Interviewer: How does the starting minibinder sit on its target, the bacterial plasmid mobilization relaxosome protein MobC?

Target: MENRKRNIQIRFWVTQNERDLIRRKMYMAKTNNMGAYLRKMAIDGIIANIDMTYQKEIFQEMHKIGVNVNQLAKVANTTGAATPDDIAEVKVMLDNLWKILKRDATQWLKEQ

Starting design: MSEIEKKYEKRLELLKSFSGKVEELQKRLQSIVENDGSIEAREEIIEELKDAFEDFVSSYEELLNQ

The two are predicted to dock like this:
Amino acid sequence: MENRKRNIQIRFWVTQNERDLIRRKMYMAKTNNMGAYLRKMAIDGIIANIDMTYQKEIFQEMHKIGVNVNQLAKVANTTGAATPDDIAEVKVMLDNLWKILKRDATQWLKEQ
Amino acid sequence: MSEIEKKYEKRLELLKSFSGKVEELQKRLQSIVENDGSIEAREEIIEELKDAFEDFVSSYEELLNQ
């Protein structure tokens, strides 16, 4: 019995249509190794899910900025009391957004 | 590889551009406040900020569709 680097099996059932779709995607990717393809797609799919998480965080932060800017516009229109410190809150939110974007870029570059 | 770097660089460039505009607007508002500038001048700065943010969001959304 040989010692194998890959010694853990993962099994799952597919429909014929699902199998045909997998084969079509493999053909478009110019590969015949289903194990390698599925391992890469499952691993890259996890990375894609992480990327969607960062996009969600980015849009949540953008929403906070939008709410803040709209509140500043209302204050400016009613009282005229807008100050540089009010803009500083927007700058803090942009710094957070910058950190999220840099983290996402670092993750992708690290995995290359 | 370079396509991934281009994707992230475009996102970072948009954010950098908007951040630069925010810094500019803050400095202009500071100057307006220090010189007892009108309420209308202050309001215009905030409307520019709102417009710049909306442009930033729209541009960012366009990048996601590429």
């Amino acid at each position: 019995m040989e010692n194998r680097k890959r010694n853990i099996q993962i099994r799952f059932w597919v429909t014929q249509n699902e199998r045909d779709l997998i084969r079509r995607k493999m053909y478009m990717a110019k590969t015949n190794n289903m194990g390698a393809y599925l391992r890469k797609m499952a691993i890259d799919g996890i990375i894609a899910n992480i990327d969607m998480t960062y996009q969600k965080e980015i849009f949540q932060e953008m929403h906070k900025i939008g709410v803040n800017v709209n509140q500043l516009a209302k204050v400016a229109n009613t009282t005229g009391a807008a100050t540089p410190d009010d803009i500083a809150e927007v700058k803090v939110m942009l710094d957070n957004l910058w950190k999220i974007l840099k983290r996402d870029a670092t993750q992708w570059l690290k995995e290359q | 590889m370079s396509e991934i770097e281009k994707k992230y660089e475009k996102r970072l460039e948009l954010l950098k551009s908007f951040s630069g505009k925010v810094e500019e607007l803050q400095k202009r508002l500071q100057s307006i406040v220090e010189n007892d500038g009108s309420i209308e001048a202050r309001e215009e700065i905030i409307e520019e900020l709102k417009d710049a943010f909306e442009d930033f969001v729209s541009s960012y959304e366009e990048l996601l569709n590429q």

Designer: It lays two helices against a largely helical, hydrophobic surface. Binder helix 1 runs from target Trp108 past Trp98 and Leu94 to Pro84, and helix 2 returns past Val69, Met62 and Phe59. All structures and binding effects here come from computation, not measurement. Each mutant is compared with the parent, the best design so far.

Interviewer: What does Glu5→Leu + Glu61→Ser do to the binder?

Designer: Glu5, in helix 1, rests on target Leu109, and Glu61, in helix 2, on target Phe59. Predicted binding is essentially unchanged. Leucine keeps its contact while serine only grazes Phe59, so neither charge seems essential.

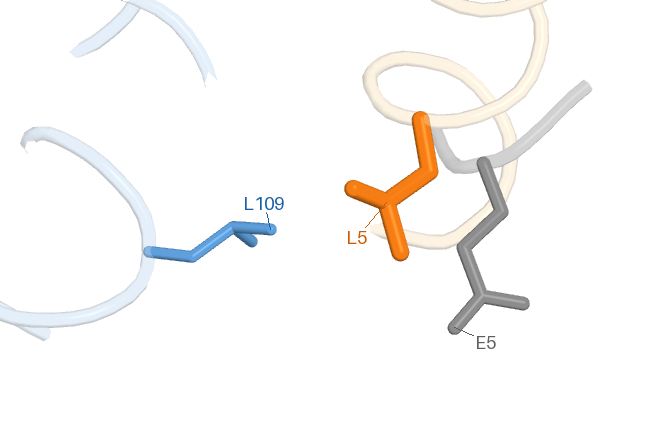
Glu5→Leu beside target Leu109, with the old side chain gray, the new one orange and the target blue. Only one of the repeated predictions is pictured each time, with dashes for its possible hydrogen bonds; the description keeps to bonds found in a majority of the models.

Interviewer: And reversing the charge with Glu5→Lys?

Designer: This replaces the same neighbor of target Leu109, and the mutant ranks about level. Lysine hardly reaches Leu109, suggesting that the contact contributes little.

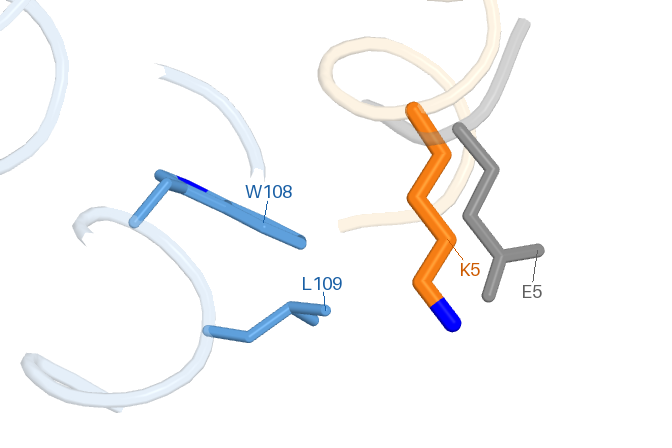
Glu5→Lys with target Trp108 and Leu109.

Interviewer: What about Glu47→Gln?

Designer: Glu47, in helix 2, brushes target Ala73 and Asn77. The ranking scarcely moves. Glutamine makes no lasting contact, as fits a peripheral position.

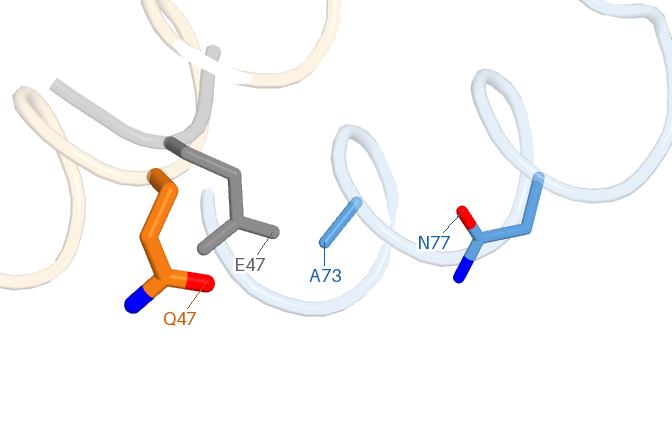
Glu47→Gln with target Ala73 and Asn77.

Interviewer: How does Leu64→Thr fare?

Designer: Leu64, near the end of helix 2, lies against target Gln55 and Phe59. Predicted affinity is similar. Threonine keeps only Gln55, binder Tyr60 loses its hydrogen bond to that residue, and binder Glu5 leaves target Leu109. These contacts appear dispensable.

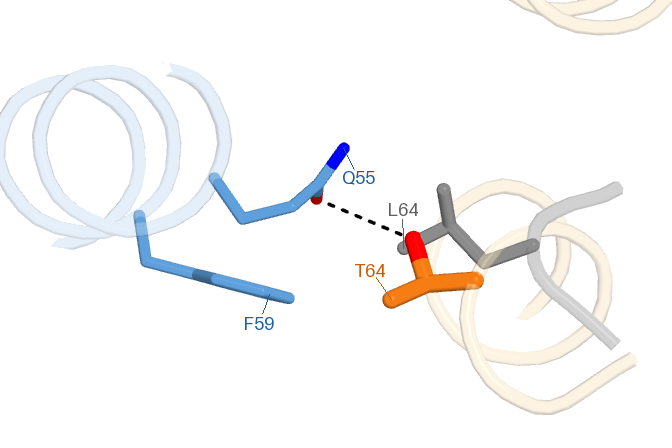
Leu64→Thr with target Gln55 and Phe59.

Interviewer: And Arg11→Tyr + Lys50→Glu?

Designer: Arg11, in helix 1, forms a salt bridge with target Asp51, and Lys50, in helix 2, leans on target Val69. The mutant ranks lower. It has no reliable placement, so contacts cannot explain why. Losing two positive charges and adding a negative one may matter, but neither replacement is isolated.

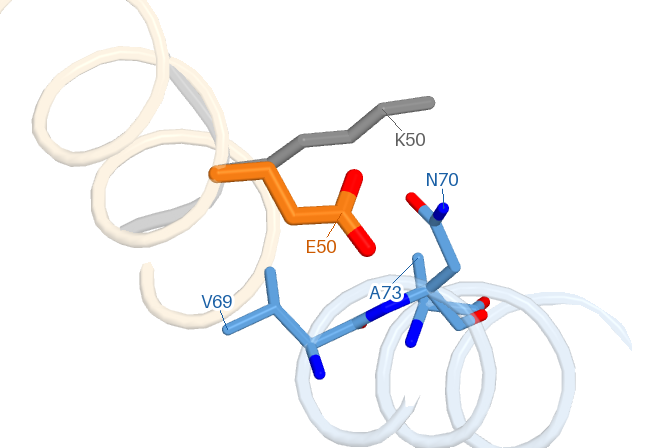
Lys50→Glu laid onto the parent's pose, with target Val69, Asn70 and Ala73.

Interviewer: What happens with Glu5→Gly + Lys16→Glu?

Designer: In helix 1, Glu5 meets target Leu109 and Lys16 skims target Trp98. This comes out about even in the prediction. Glycine just reaches target Trp108, and glutamate still skims Trp98, so both positions probably bear little load.

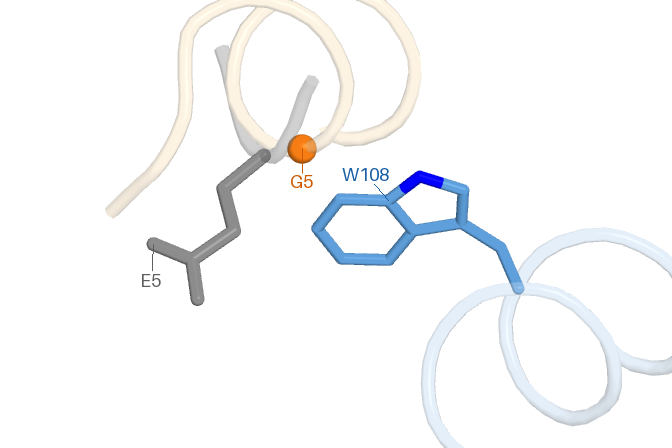
Glu5→Gly near target Trp108, with the parent laid onto the new pose.

Interviewer: And Val22→Gln + Phe53→Thr?

Designer: Val22, in helix 1, nestles against target Val90, Lys91 and Leu94, while Phe53, in helix 2, covers target Met62, Ile65 and Gly66. The rank is about the same, but the binder sits differently: glutamine meets target Ile65 and Asn68, and threonine meets target Met93. The new arrangement may compensate for lost packing, so this does not show that the original interface tolerates polar residues.

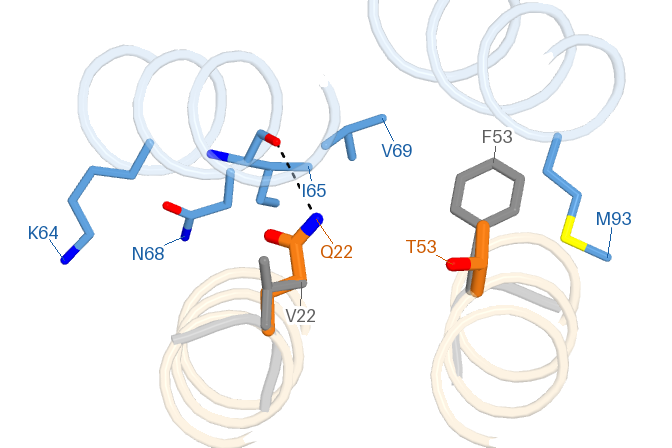
Val22→Gln + Phe53→Thr with target Lys64, Ile65, Asn68, Val69 and Met93, the parent laid onto the new pose.

Interviewer: What does a ring do, with Glu5→Tyr?

Designer: Glu5 touches target Leu109, and the replacement leaves predicted binding much as it is. Tyrosine spans target Trp108 and Leu109, but binder Leu12 loses target Trp98, perhaps offsetting the gain.

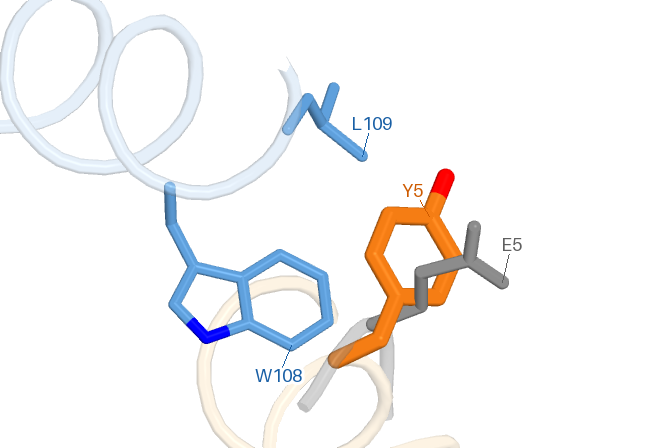
Glu5→Tyr with target Trp108 and Leu109.

Interviewer: How about Phe18→Met + Leu25→Phe?

Designer: In helix 1, Phe18 rests on target Leu94 and Leu25 grazes target Ile87. The mutant roughly ties with the parent. It adopts another pose, with methionine on target Ile65 and phenylalanine just reaching target Leu72, apparently trading one hydrophobic patch for another.

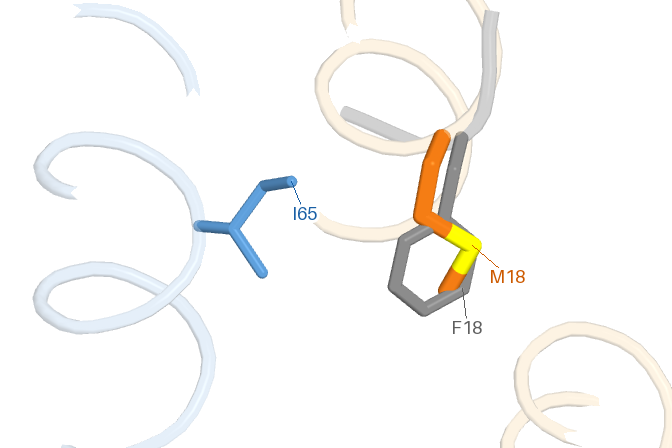
Phe18→Met near target Ile65, with the parent laid onto the new pose.

Interviewer: And Leu49→Arg?

Designer: Leu49, in helix 2, contacts target Val69. Predicted affinity hardly changes. The binder relocates and arginine lies against target Met93, possibly because the original site would bury its charge. The starting design remains the parent.

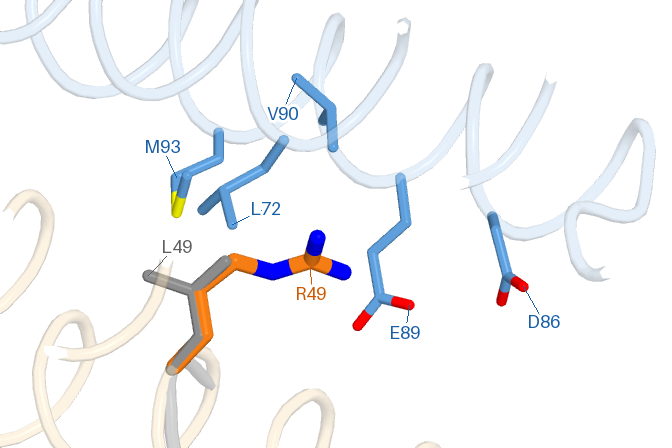
Leu49→Arg with target Leu72, Asp86, Glu89, Val90 and Met93, the parent laid onto the new pose.

Interviewer: What about Arg11→Gln?

Designer: That removes the salt bridge to target Asp51, and the mutant ranks about equally. Glutamine hydrogen-bonds to target Tyr54 and touches Leu101, which may make up for the ion pair.

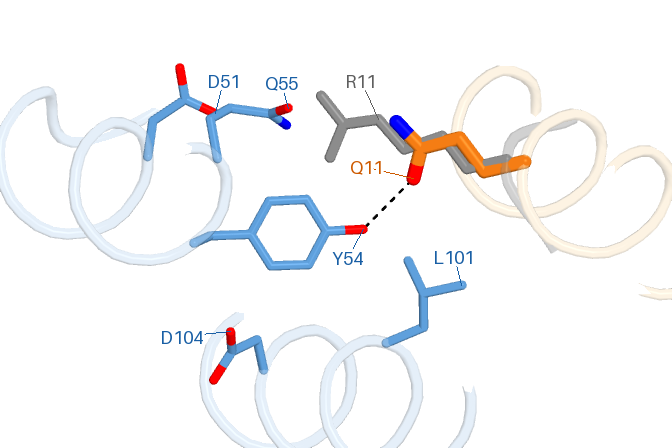
Arg11→Gln with target Asp51, Tyr54, Gln55, Leu101 and Asp104.

Interviewer: And Ile39→Pro?

Designer: Ile39, at the start of helix 2, meets Gly80 in a target loop. The mutant ranks higher and becomes the parent. Proline keeps that contact, and binder Glu43 gains one with target Asn77. Proline often suits a helix's first turn, where it needs no backbone NH, and its rigidity may steady this end.

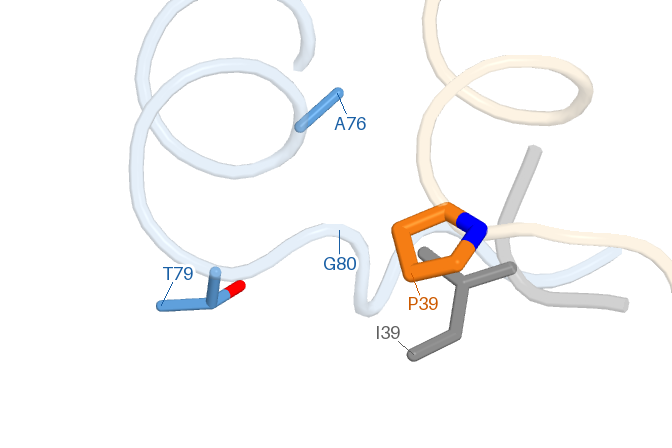
Ile39→Pro with target Ala76, Thr79 and Gly80.

Interviewer: What does Ser19→Tyr + Arg42→Tyr do?

Designer: Ser19, in helix 1, lightly touches target Leu94, and Arg42, in helix 2, brushes target Gly80 and Ala82. Predicted binding is reduced. In a different pose, Tyr19 meets target Lys64 and Ile65 and hydrogen-bonds to Asn68, while Tyr42 meets target Thr79 and Ala81. Either ring, or both, may be too bulky for the parent's fit.

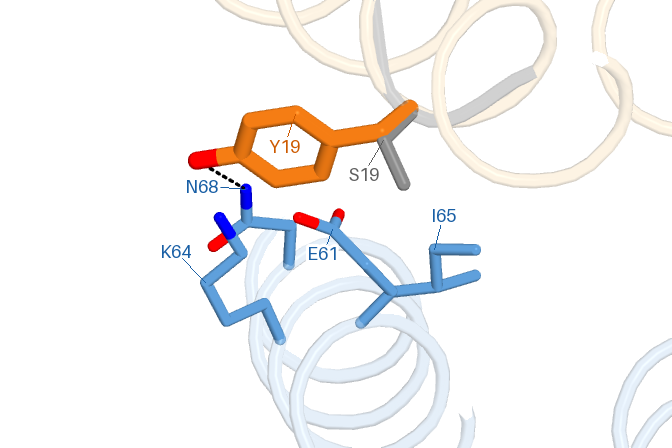
Ser19→Tyr with target Glu61, Lys64, Ile65 and Asn68, the parent laid onto the new pose.

Interviewer: How does Tyr60→Ile compare?

Designer: Tyr60, in helix 2, hydrogen-bonds to target Gln55 and fits against it, Ile58, Phe59 and Met62. The mutant ranks worse. The binder moves, leaving isoleucine on target Ile100. A shorter, branched side chain probably cannot fill the ring's space.

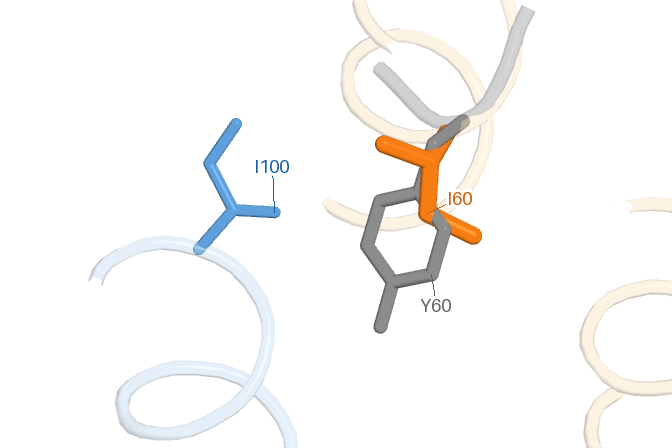
Tyr60→Ile near target Ile100, with the parent laid onto the new pose.

Interviewer: And Leu12→Ile + Tyr60→Ser?

Designer: Leu12, in helix 1, sits among target Trp98, Leu101 and Lys102, and Tyr60 occupies the site just described. Predicted affinity is lower. The pose changes, with Ile12 on target Tyr54, Glu57 and Ile58, and Ser60 scarcely reaching target Ile100. Losing the ring is a plausible cause shared with Tyr60→Ile, though the Leu12 replacement may contribute.

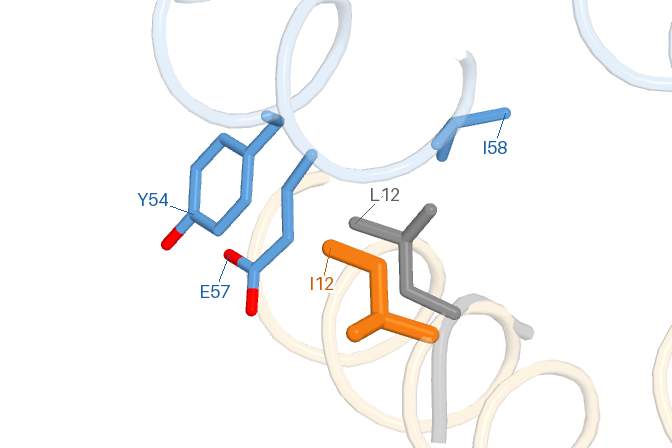
Leu12→Ile with target Tyr54, Glu57 and Ile58, the parent laid onto the new pose.

Interviewer: What about Leu25→Glu?

Designer: Leu25 has only a glancing contact with target Ile87. The mutant comes out behind in the prediction. Glutamate finds no stable partner and the pose shifts: binder Tyr8 trades a hydrogen bond to target Asp51 for contact with Asp104, while binder Glu5 and Leu12 lose target Leu109 and Lys102, respectively. Leucine may support packing between the binder's own helices, which a charge would disturb.

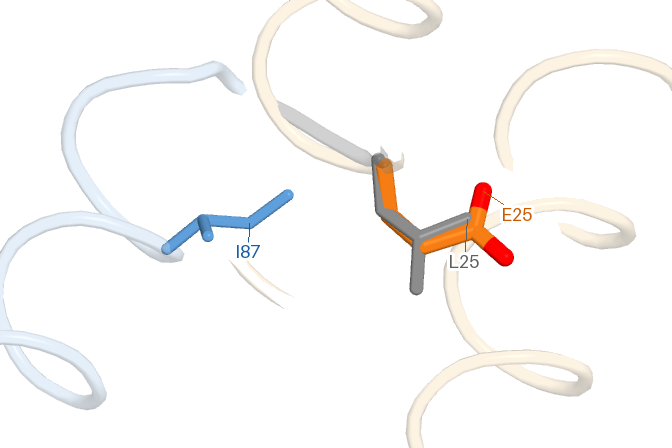
Leu25→Glu with target Ile87.

Interviewer: And Lys7→Leu + Glu61→Ala?

Designer: Lys7, in helix 1, has no consistent target contact, and Glu61 rests on target Phe59. Predicted binding is improved, so both replacements join Pro39 in the parent. Binder Leu7 and Ile4 reach target Ile46, while Ala61 loses its contact. Binder Glu5 moves from target Leu109 to Trp108, Tyr8 gains target Asp104, and both Tyr8 and Arg11 lose their bonds to target Asp51. Added hydrophobic contact or alanine's preference for helices could help, but their effects cannot be separated.

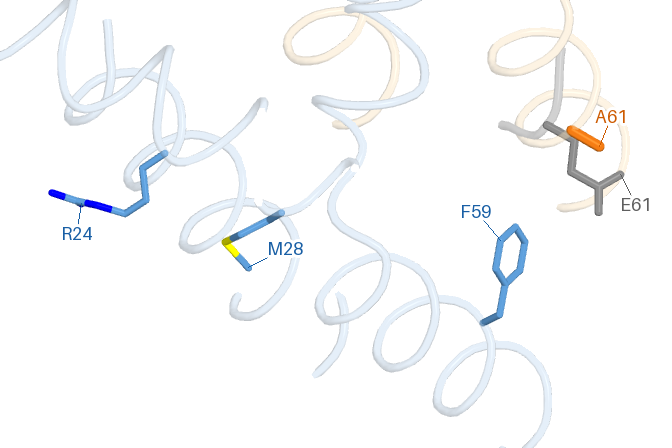
Glu61→Ala with target Arg24, Met28 and Phe59.

Interviewer: What happens with Ser19→Met?

Designer: Ser19 just grazes target Leu94. The mutant ranks better and is carried forward. Methionine lies against target Leu94 and Trp98. Its flexible, nonpolar chain probably fills a gap that serine leaves and that rigid tyrosine may not fit, although tyrosine appears only alongside another replacement.

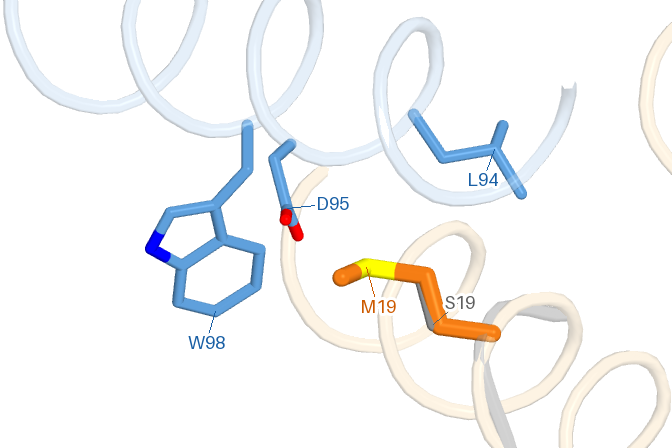
Ser19→Met with target Leu94, Asp95 and Trp98.

Interviewer: Which design is best overall?

Designer: The one carrying Lys7→Leu + Ser19→Met + Ile39→Pro + Glu61→Ala ranks far higher than the start, with a confidently predicted interface. In it, binder Arg11 pairs with target Asp104, and Leu7 no longer shows a steady contact with target Ile46, which leaves that explanation uncertain.

Final design: MSEIEKLYEKRLELLKSFMGKVEELQKRLQSIVENDGSPEAREEIIEELKDAFEDFVSSYAELLNQ

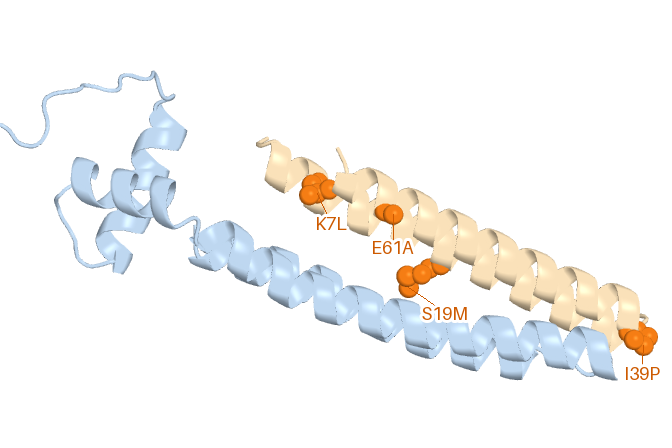
The final complex, with the target pale blue, the binder pale orange and the replaced side chains as orange spheres.

Interviewer: What does this target want from a binder?

Designer: The predictions favor a continuous nonpolar face. On binder helix 1, Leu12, Leu15, Phe18, Met19 and Val22 cover the target around Leu94, Trp98 and Leu101, with Tyr8 on target Trp108 and Leu29 by target Ile87. On helix 2, binder Ile46, Leu49, Phe53, Phe56 and Tyr60 follow the target from Leu72 to Ile58. Binder Glu23 and Gln26 add polar bonds to target Lys91. Several of these roles rest on modelled contacts alone.

The comparisons favor methionine at binder position 19, proline at 39, tyrosine at 60, and Leu7 together with Ala61, while positions 5, 47 and 64 tolerate the replacements tried. They argue against shrinking Tyr60, putting glutamate at 25, pairing tyrosines at 19 and 42, or combining Tyr11 with Glu50.